# Reading a minibinder's interface with a replication protein

A tyrosine on the target meets two of the binder's helices at once, at the edge of a hydrophobic surface flanked by polar side chains. The target is a rolling circle replication-associated protein from Pseudomonadota, possibly a single domain of it, and the binder has 82 residues.

Target sequence: MITSTSHTHWVTLNFHNDYDLHRGQKRLRMWSLDVIRRIFHSKTFSAVKLDQLFRFIAFPEHTKTGHLHYHLPMWVHESRHDWFAKVAAPIWKKIVPTGTADIQPIKQGADDLNWVAIYATKHVSRPFSYENFVTSNMLDLPATGGPAKPSHHINNKGA

Starting binder: MSRRKSRSEEEQEARDRENLARLFKLFIEAVLAIEDGKSDEEIKELADRFAKEASNSKLSPRVREKARVMGRALLRKIKKNQ

The predicted pose of the binder on its target:
């Protein structure tokens, strides 16, 4: 699978607001963290490197009105596609209340990069920023498979 | 005054999309190779293929500019990885 599929989804994260790249990257990181923790929290993934579970290259675009979008060719481990489809957009809405997210599965085929390239370029005039891309590795995301929240003897005593 | 595309403009746009898609595919492959820790030789091979496609004399001016921007971004990523 690693050699035959590099990307599984095309994601568009729309802010519907004029964020600069610094603020945008902060929200992108928050989204990535929340998604990872939601769909890869199981011990099953504790020995698996993040690069084998969740990867992307995010390309920023500021529209004519100054609104920020991120366009993300993404790879998500196949065992969690259903969970990703359920949680990715709601998590974005929580982090950016004005925002929307579009989650497009990439069609099955031998050349997912070709599909990604065609999909990304269907509007040649797009002010797509190739210069300011950010990868999942550049966001310093923590390792997956961290322990569940501690279930300890200490119960909530306040109230 | 809204402009409608002629058949010739639509054909040029289609060629532009195809050329840009080939460039973008190579760009992504190179970025991923760097992220995966591929050898300098593997990364150079992809960068050379990108440069060859980017120097195609048949690229329209706007695709050529996008290729130039991608090329700068790729070189910057290679340099940071050193």

Every structure and binding effect described here is predicted by computation, not measured.

The tyrosine is target Y130, touched at the start by binder F24 on helix 1 and by K66, V69 and M70 on helix 3. Helix 1 also lies across target I57, F59 and F133. All substitutions are in the binder. Each design is made from, and compared with, the best so far, called the incumbent.

## The polar patch at T135 and its surroundings

Binder E35 hydrogen-bonds to target T135 and N137, R76 forms a salt bridge with target E131, K77 rests on target F133, and E29 has no steady partner. What does E29R+E35Q+R76D+K77M do?

The design ranks far worse. Q35 still bonds to T135, M77 stays on F133, and R29 finds no partner. Both D76 and the unchanged R72 lack the former salt bridges to E131. Lost charge pairing may contribute, but no substitution is isolated.

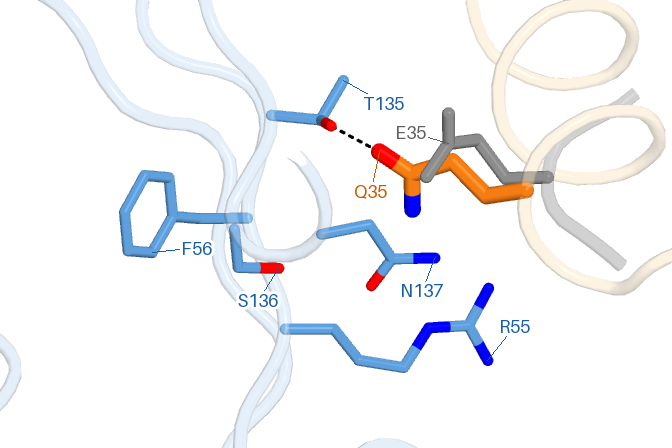
E35Q beside target R55, T135 and N137, with the old side chain gray, the new one orange and target residues blue. Here and below, any dashes link polar atoms that lie close in one sampled model; a bond that most other predictions lack is treated as absent in the text.

Binder M70 lies against target Y130, while E29 is free. How does E29M+M70N compare?

It is less likely to bind, by the model. M29 reaches target L113 and N70 stays on Y130, but binder K66 loses its packing against target V124 and Y130. A looser fit of helix 3 may outweigh the added contact.

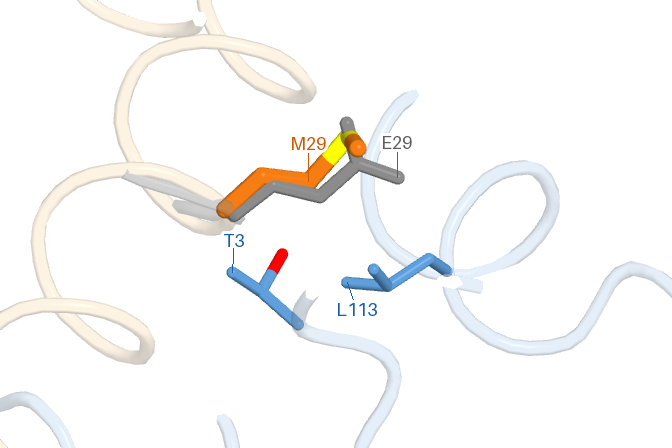
E29M with target T3 and L113.

What follows when E35H alone replaces the acid bonded to target T135 and N137?

The substitution is predicted to be severely damaging. H35 touches both residues and target R55, but its hydrogen bonds are gone. Filling the space seems insufficient at this polar patch, where the nearby arginine may favor a negative charge.

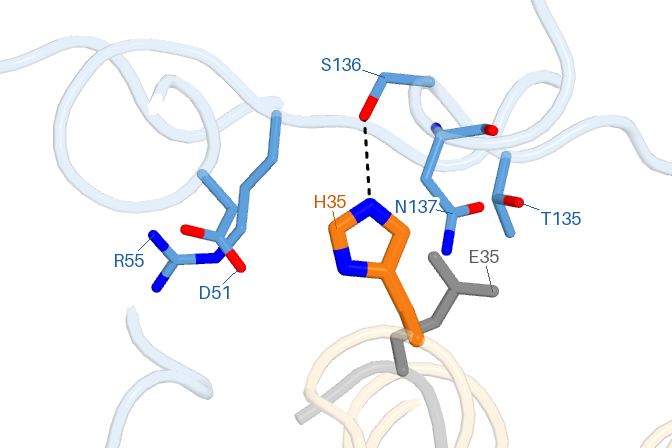
E35H among target D51, R55, T135 and N137.

Binder L32 sits on target I57, a turn away from E35 and its bonds to T135 and N137. How does L32Y+E35G fare?

It ranks worse. Y32 hydrogen-bonds to target H7 and spreads over target R55, F56 and I57, while G35 hardly reaches its old partners. The binder shifts position, which could reflect the larger ring, the missing acid or both.

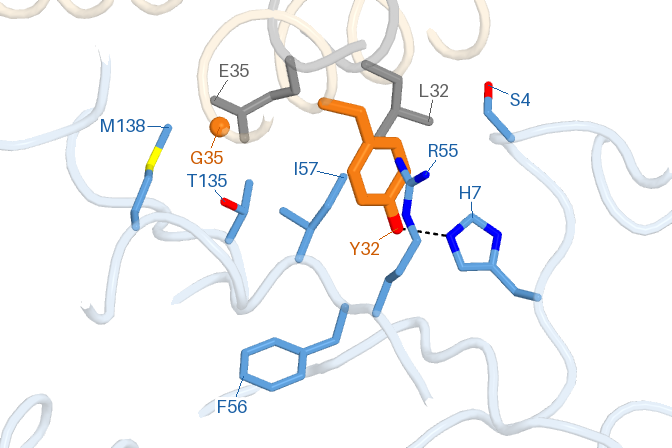
L32Y+E35G with target H7, R55, F56, I57 and T135.

Binder I28 touches target I57, M70 touches Y130, and K66 bonds to the backbone of target V124 and R126. With E35 also changed at the polar patch, what is the effect of I28M+E35Q+K66N+M70F?

Binding is predicted to be much weaker. M28 adds target L113 and F70 keeps Y130, but N66 only brushes target S125 and Q35 bonds to target S136 and N137 instead of T135. The binder moves, and D36 loses its salt bridge with target R55. Disturbing polar anchors on both helices is a plausible cause.

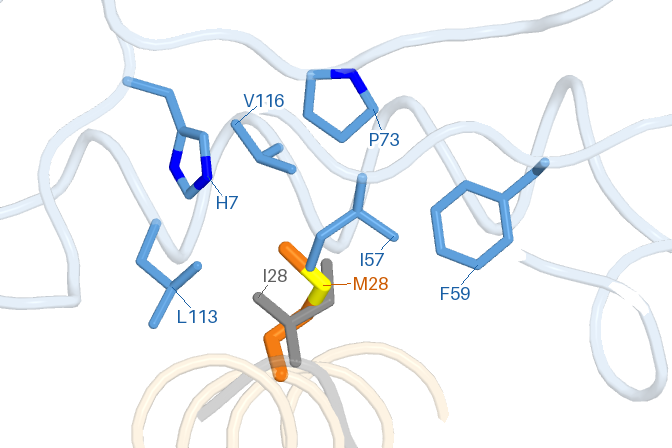
I28M with target I57, F59, L113 and V116.

Binder R17 leans on target T121, I28 on I57 and E35 on T135 and N137, with E29 unpaired. Where does R17G+I28L+E29P+E35I rank?

It ranks worse than the incumbent. L28 meets target F59, L113 and V116, and P29 meets target I2. G17 nearly leaves T121, and I35 cannot form side-chain hydrogen bonds. Glycine and proline also tend to destabilize helices, so several costs could offset the new packing.

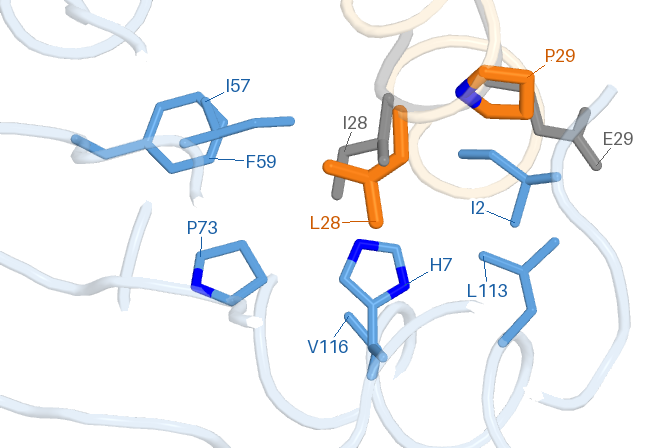
I28L+E29P with target I2, I57, F59, L113 and V116.

How does E35W, a large ring in place of the glutamate bonded to target T135 and N137, affect the design?

It is predicted to bind more weakly. W35 hydrogen-bonds to target D51 and covers R55, T135 and N137, while binder D36 loses its salt bridge to R55. Broader contact apparently does not replace the acid.

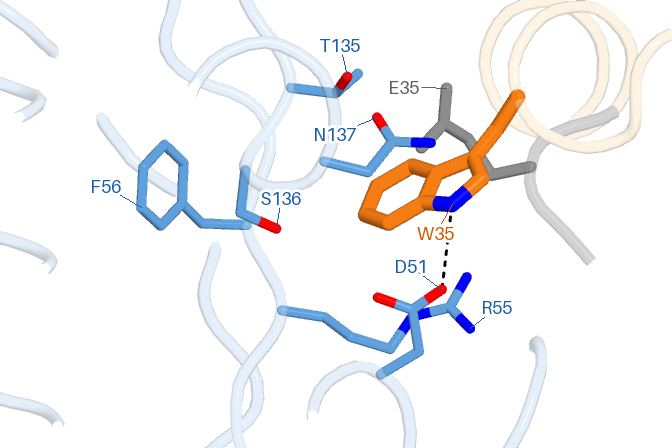
E35W among target D51, R55, T135 and N137.

## Along helix 1 and across to helix 3

Binder R17 rests against target T121. What comes of reversing its charge with R17E?

The substitution is predicted to be advantageous, and this design becomes the incumbent. E17 scarcely touches T121. Elsewhere, binder F24 gains target V124, K66 bonds to the backbone of target S125, and V69 reaches target P127, though other contacts lapse. An acid may suit the vicinity of target K122, but no salt bridge appears, and the contacts do not clearly explain the gain.

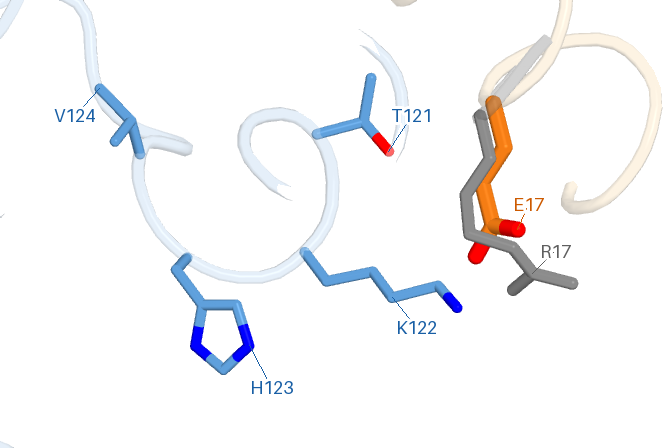
R17E near target T121, K122, H123 and V124.

Binder F24 now touches target F59, A120, V124 and Y130, and F27 touches F59 and F133. E35 keeps its hydrogen bonds, while K77 grazes target T135 and M138. What does F24Y+F27I+E35N+K77R bring?

The model makes this design less likely to bind. Y24 moves to target V116 and A117, and I27 touches only Y130. N35 bonds to T135, and R77 to the backbone of target E131 and F133. Losing the ring at 27 or the charge at 35 could be responsible.

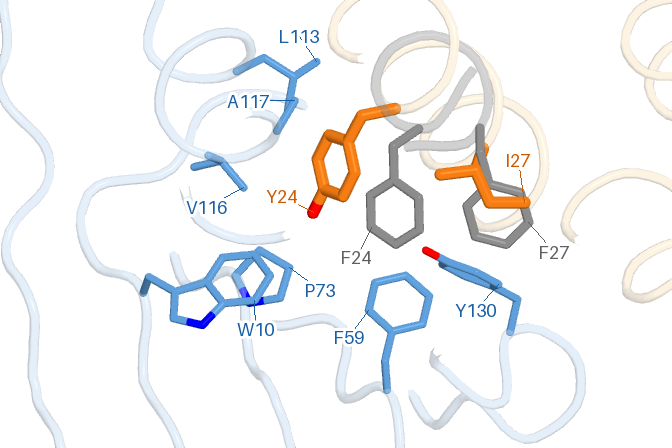
F24Y+F27I with target F59, V116, A117 and Y130.

In the incumbent, binder I28 contacts target L113. Does I28L change the ranking?

The ranking stays about the same, and I28 is retained. L28 keeps L113 and adds target F59. This hydrophobic surface seems to accept either isomer.

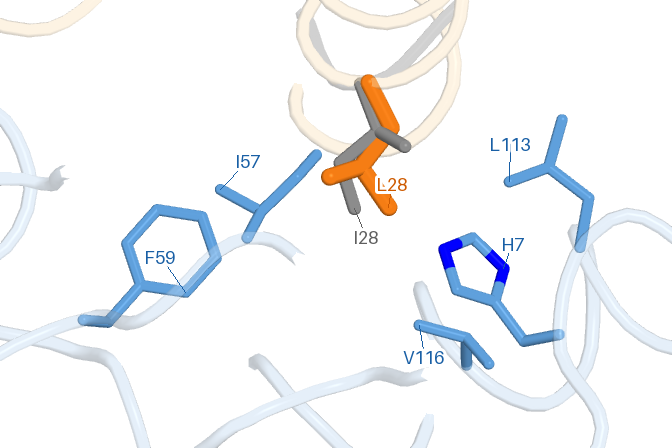
I28L with target I57, F59 and L113.

On helix 3, V69 nestles against target P127, Y130 and E131, and R72 forms a salt bridge with E131. What happens with V69K+R72Y?

The pair is predicted to be damaging. K69 makes only glancing contact with Y130 and E131, and Y72 has no steady partner. The lysine does not take over the salt bridge, so lost packing and lost charge pairing may both matter.

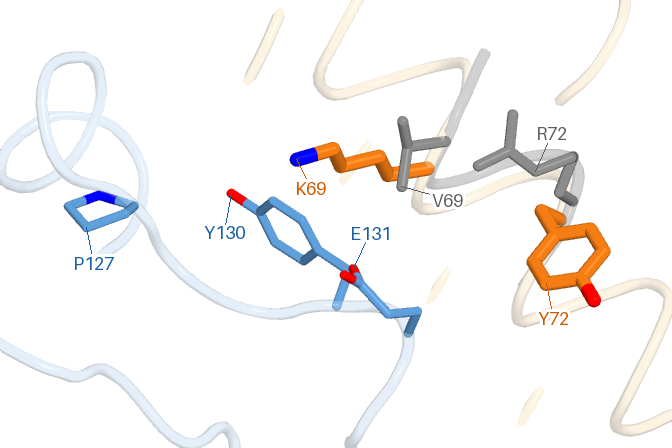
V69K+R72Y facing target P127, Y130 and E131.

Binder E35 still bonds to target T135 and N137. How does the small, branched side chain of E35V fare there?

It ranks far worse. V35 touches T135 and bonds to N137 only through its backbone. As with histidine and tryptophan, removing the acid probably costs more than packing can recover.

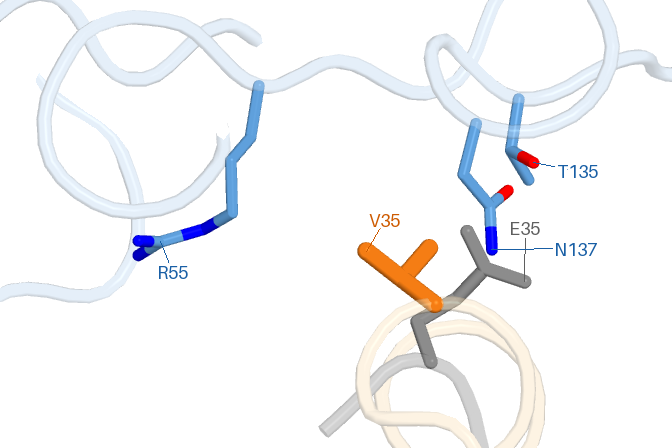
E35V beside target R55, T135 and N137.

## The target's helical flank and neighboring contacts

Binder F24 spans target F59, A120, V124 and Y130, and E35 engages T135 and N137. What results from shortening both with F24T+E35D?

The design is predicted to bind more tightly and becomes the incumbent. T24 sits on target A117, while D35 keeps the charge and the T135 hydrogen bond. Binder F27 gains Y130, I28 regains target I57, and R76 bonds to the backbone of target E131. Smaller side chains may let helix 1 settle differently, though neither substitution can be credited alone.

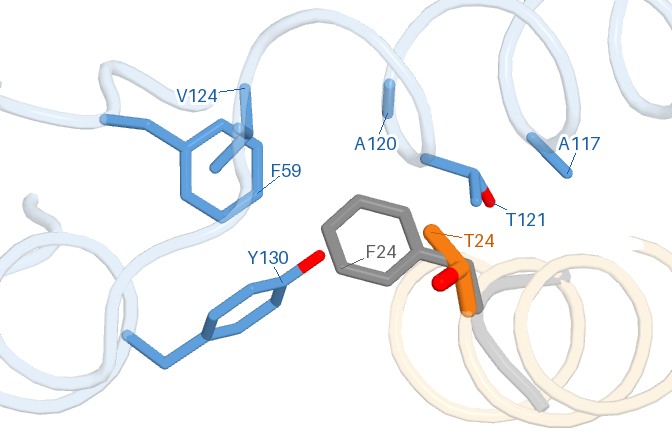
F24T with target F59, A117, A120, V124 and Y130.

Binder K66 bonds to the backbone of target S125, and V69 touches target P127 and E131. How does K66M+V69A compare?

The pair is predicted to be tolerated, with no clear gain, and is not carried forward. M66 lies along target S125, R126, P127 and Y130, while A69 keeps the valine's partners. Added packing may balance the lost hydrogen bond.

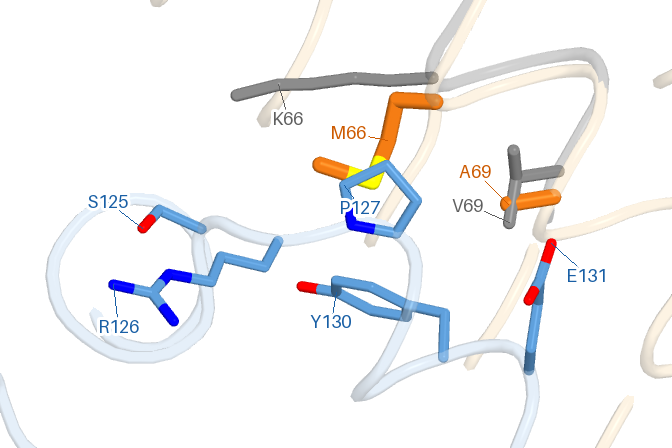
K66M+V69A with target S125, R126, P127, Y130 and E131.

Binder I28 now touches both target I57 and L113. What does I28L do in this setting?

The design is about as likely to bind as the incumbent, by the model, so I28 stays. L28 trades I57 for target F59 and A117, and binder K25 loses its bond to target N114. One hydrophobic arrangement seems as good as the other.

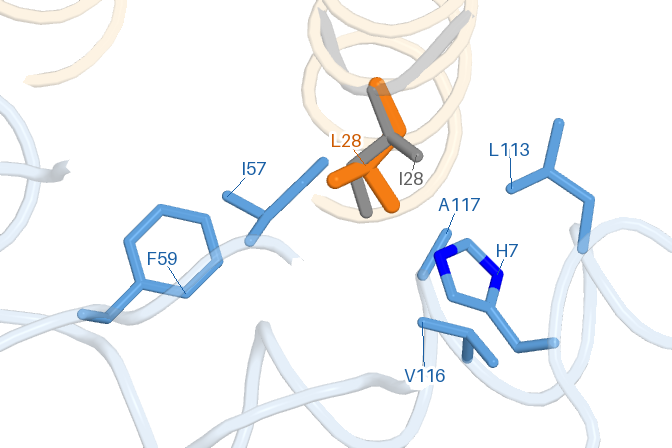
I28L with target I57, F59, L113 and A117.

Binder K25 lies on target L113 and A117 and hydrogen-bonds to N114, while L32 touches target I57. What is the effect of K25E+L32I?

Predicted binding is essentially unchanged, and the incumbent stands. E25 preserves the lysine's contacts, suggesting that the neutral N114 accepts either charge. I32 only skims I57 and its neighbors, at no evident net cost.

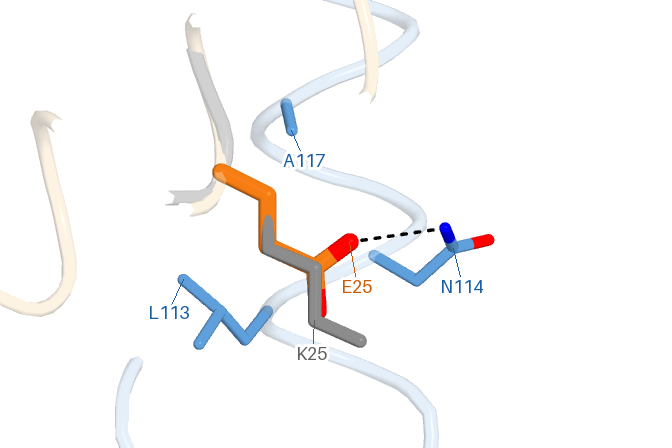
K25E with target L113, N114 and A117.

Binder A21 touches target I118 and M70 touches Y130, while E65 and N81 have no steady partners. Where does A21I+E65Y+M70K+N81S rank?

It ranks better and becomes the incumbent. I21 covers target I118 and T121, Y65 lies against target P127, K70 stays on Y130, and S81 remains free. Binder T24 gains a hydrogen bond to T121, and L32 adds target I2 and W75. Fuller nonpolar packing is a likely contributor, though the individual effects are unresolved.

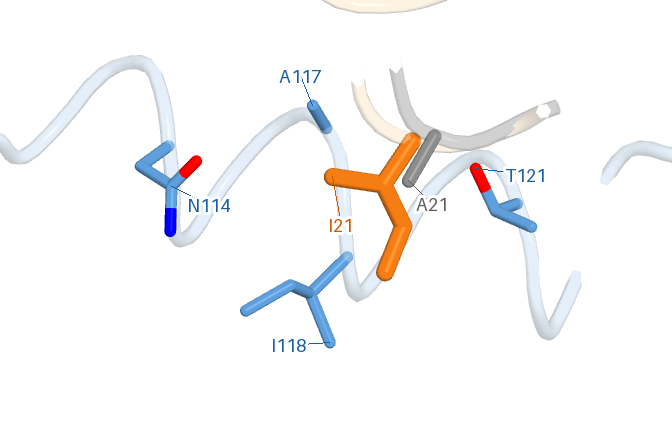
A21I with target N114, A117, I118 and T121.

## The complete interface

The best design overall carries R17E+A21I+F24T+E35D+E65Y+M70K+N81S. It ranks far better than the start, and its interface is predicted with confidence.

Final binder: MSRRKSRSEEEQEARDEENLIRLTKLFIEAVLAIDDGKSDEEIKELADRFAKEASNSKLSPRVRYKARVKGRALLRKIKKSQ

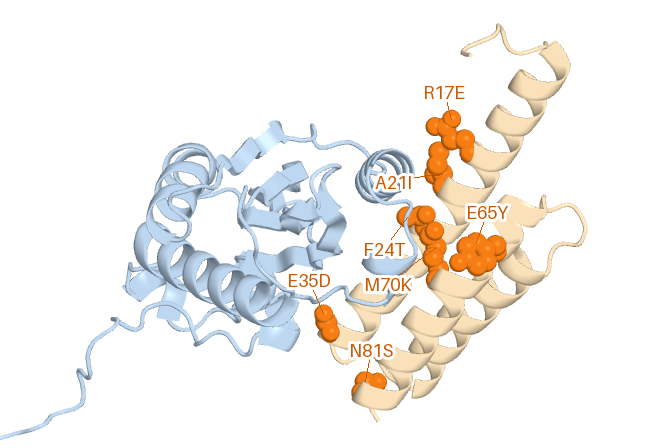
The final complex, with the target pale blue, the binder pale orange and side chains that differ from the start as orange spheres.

The predictions favor a hydrophobic face on helix 1, with binder F27, I28, V31 and L32 covering target I57, F59 and F133. Leucine also serves at 28. Toward target A117, I118 and T121, the favored design has isoleucine at 21 and a small, hydrogen-bonding threonine at 24, both introduced alongside other changes. Glutamate is preferred to arginine at 17.

On helix 3, the predictions favor nonpolar contact from binder Y65 and V69 to target P127, and from A73 and the chain of K70 to target Y130. Designs that remove binder R72 or R76, the original partners of target E131, rank worse, although always with other substitutions present.

The clearest predicted preference is for an acid at binder position 35, hydrogen-bonded to target T135, next to the salt bridge from binder D36 to target R55. Every design without glutamate or aspartate at 35 ranks worse, so the model argues against amides, rings, aliphatic side chains and glycine there, even when they add contacts.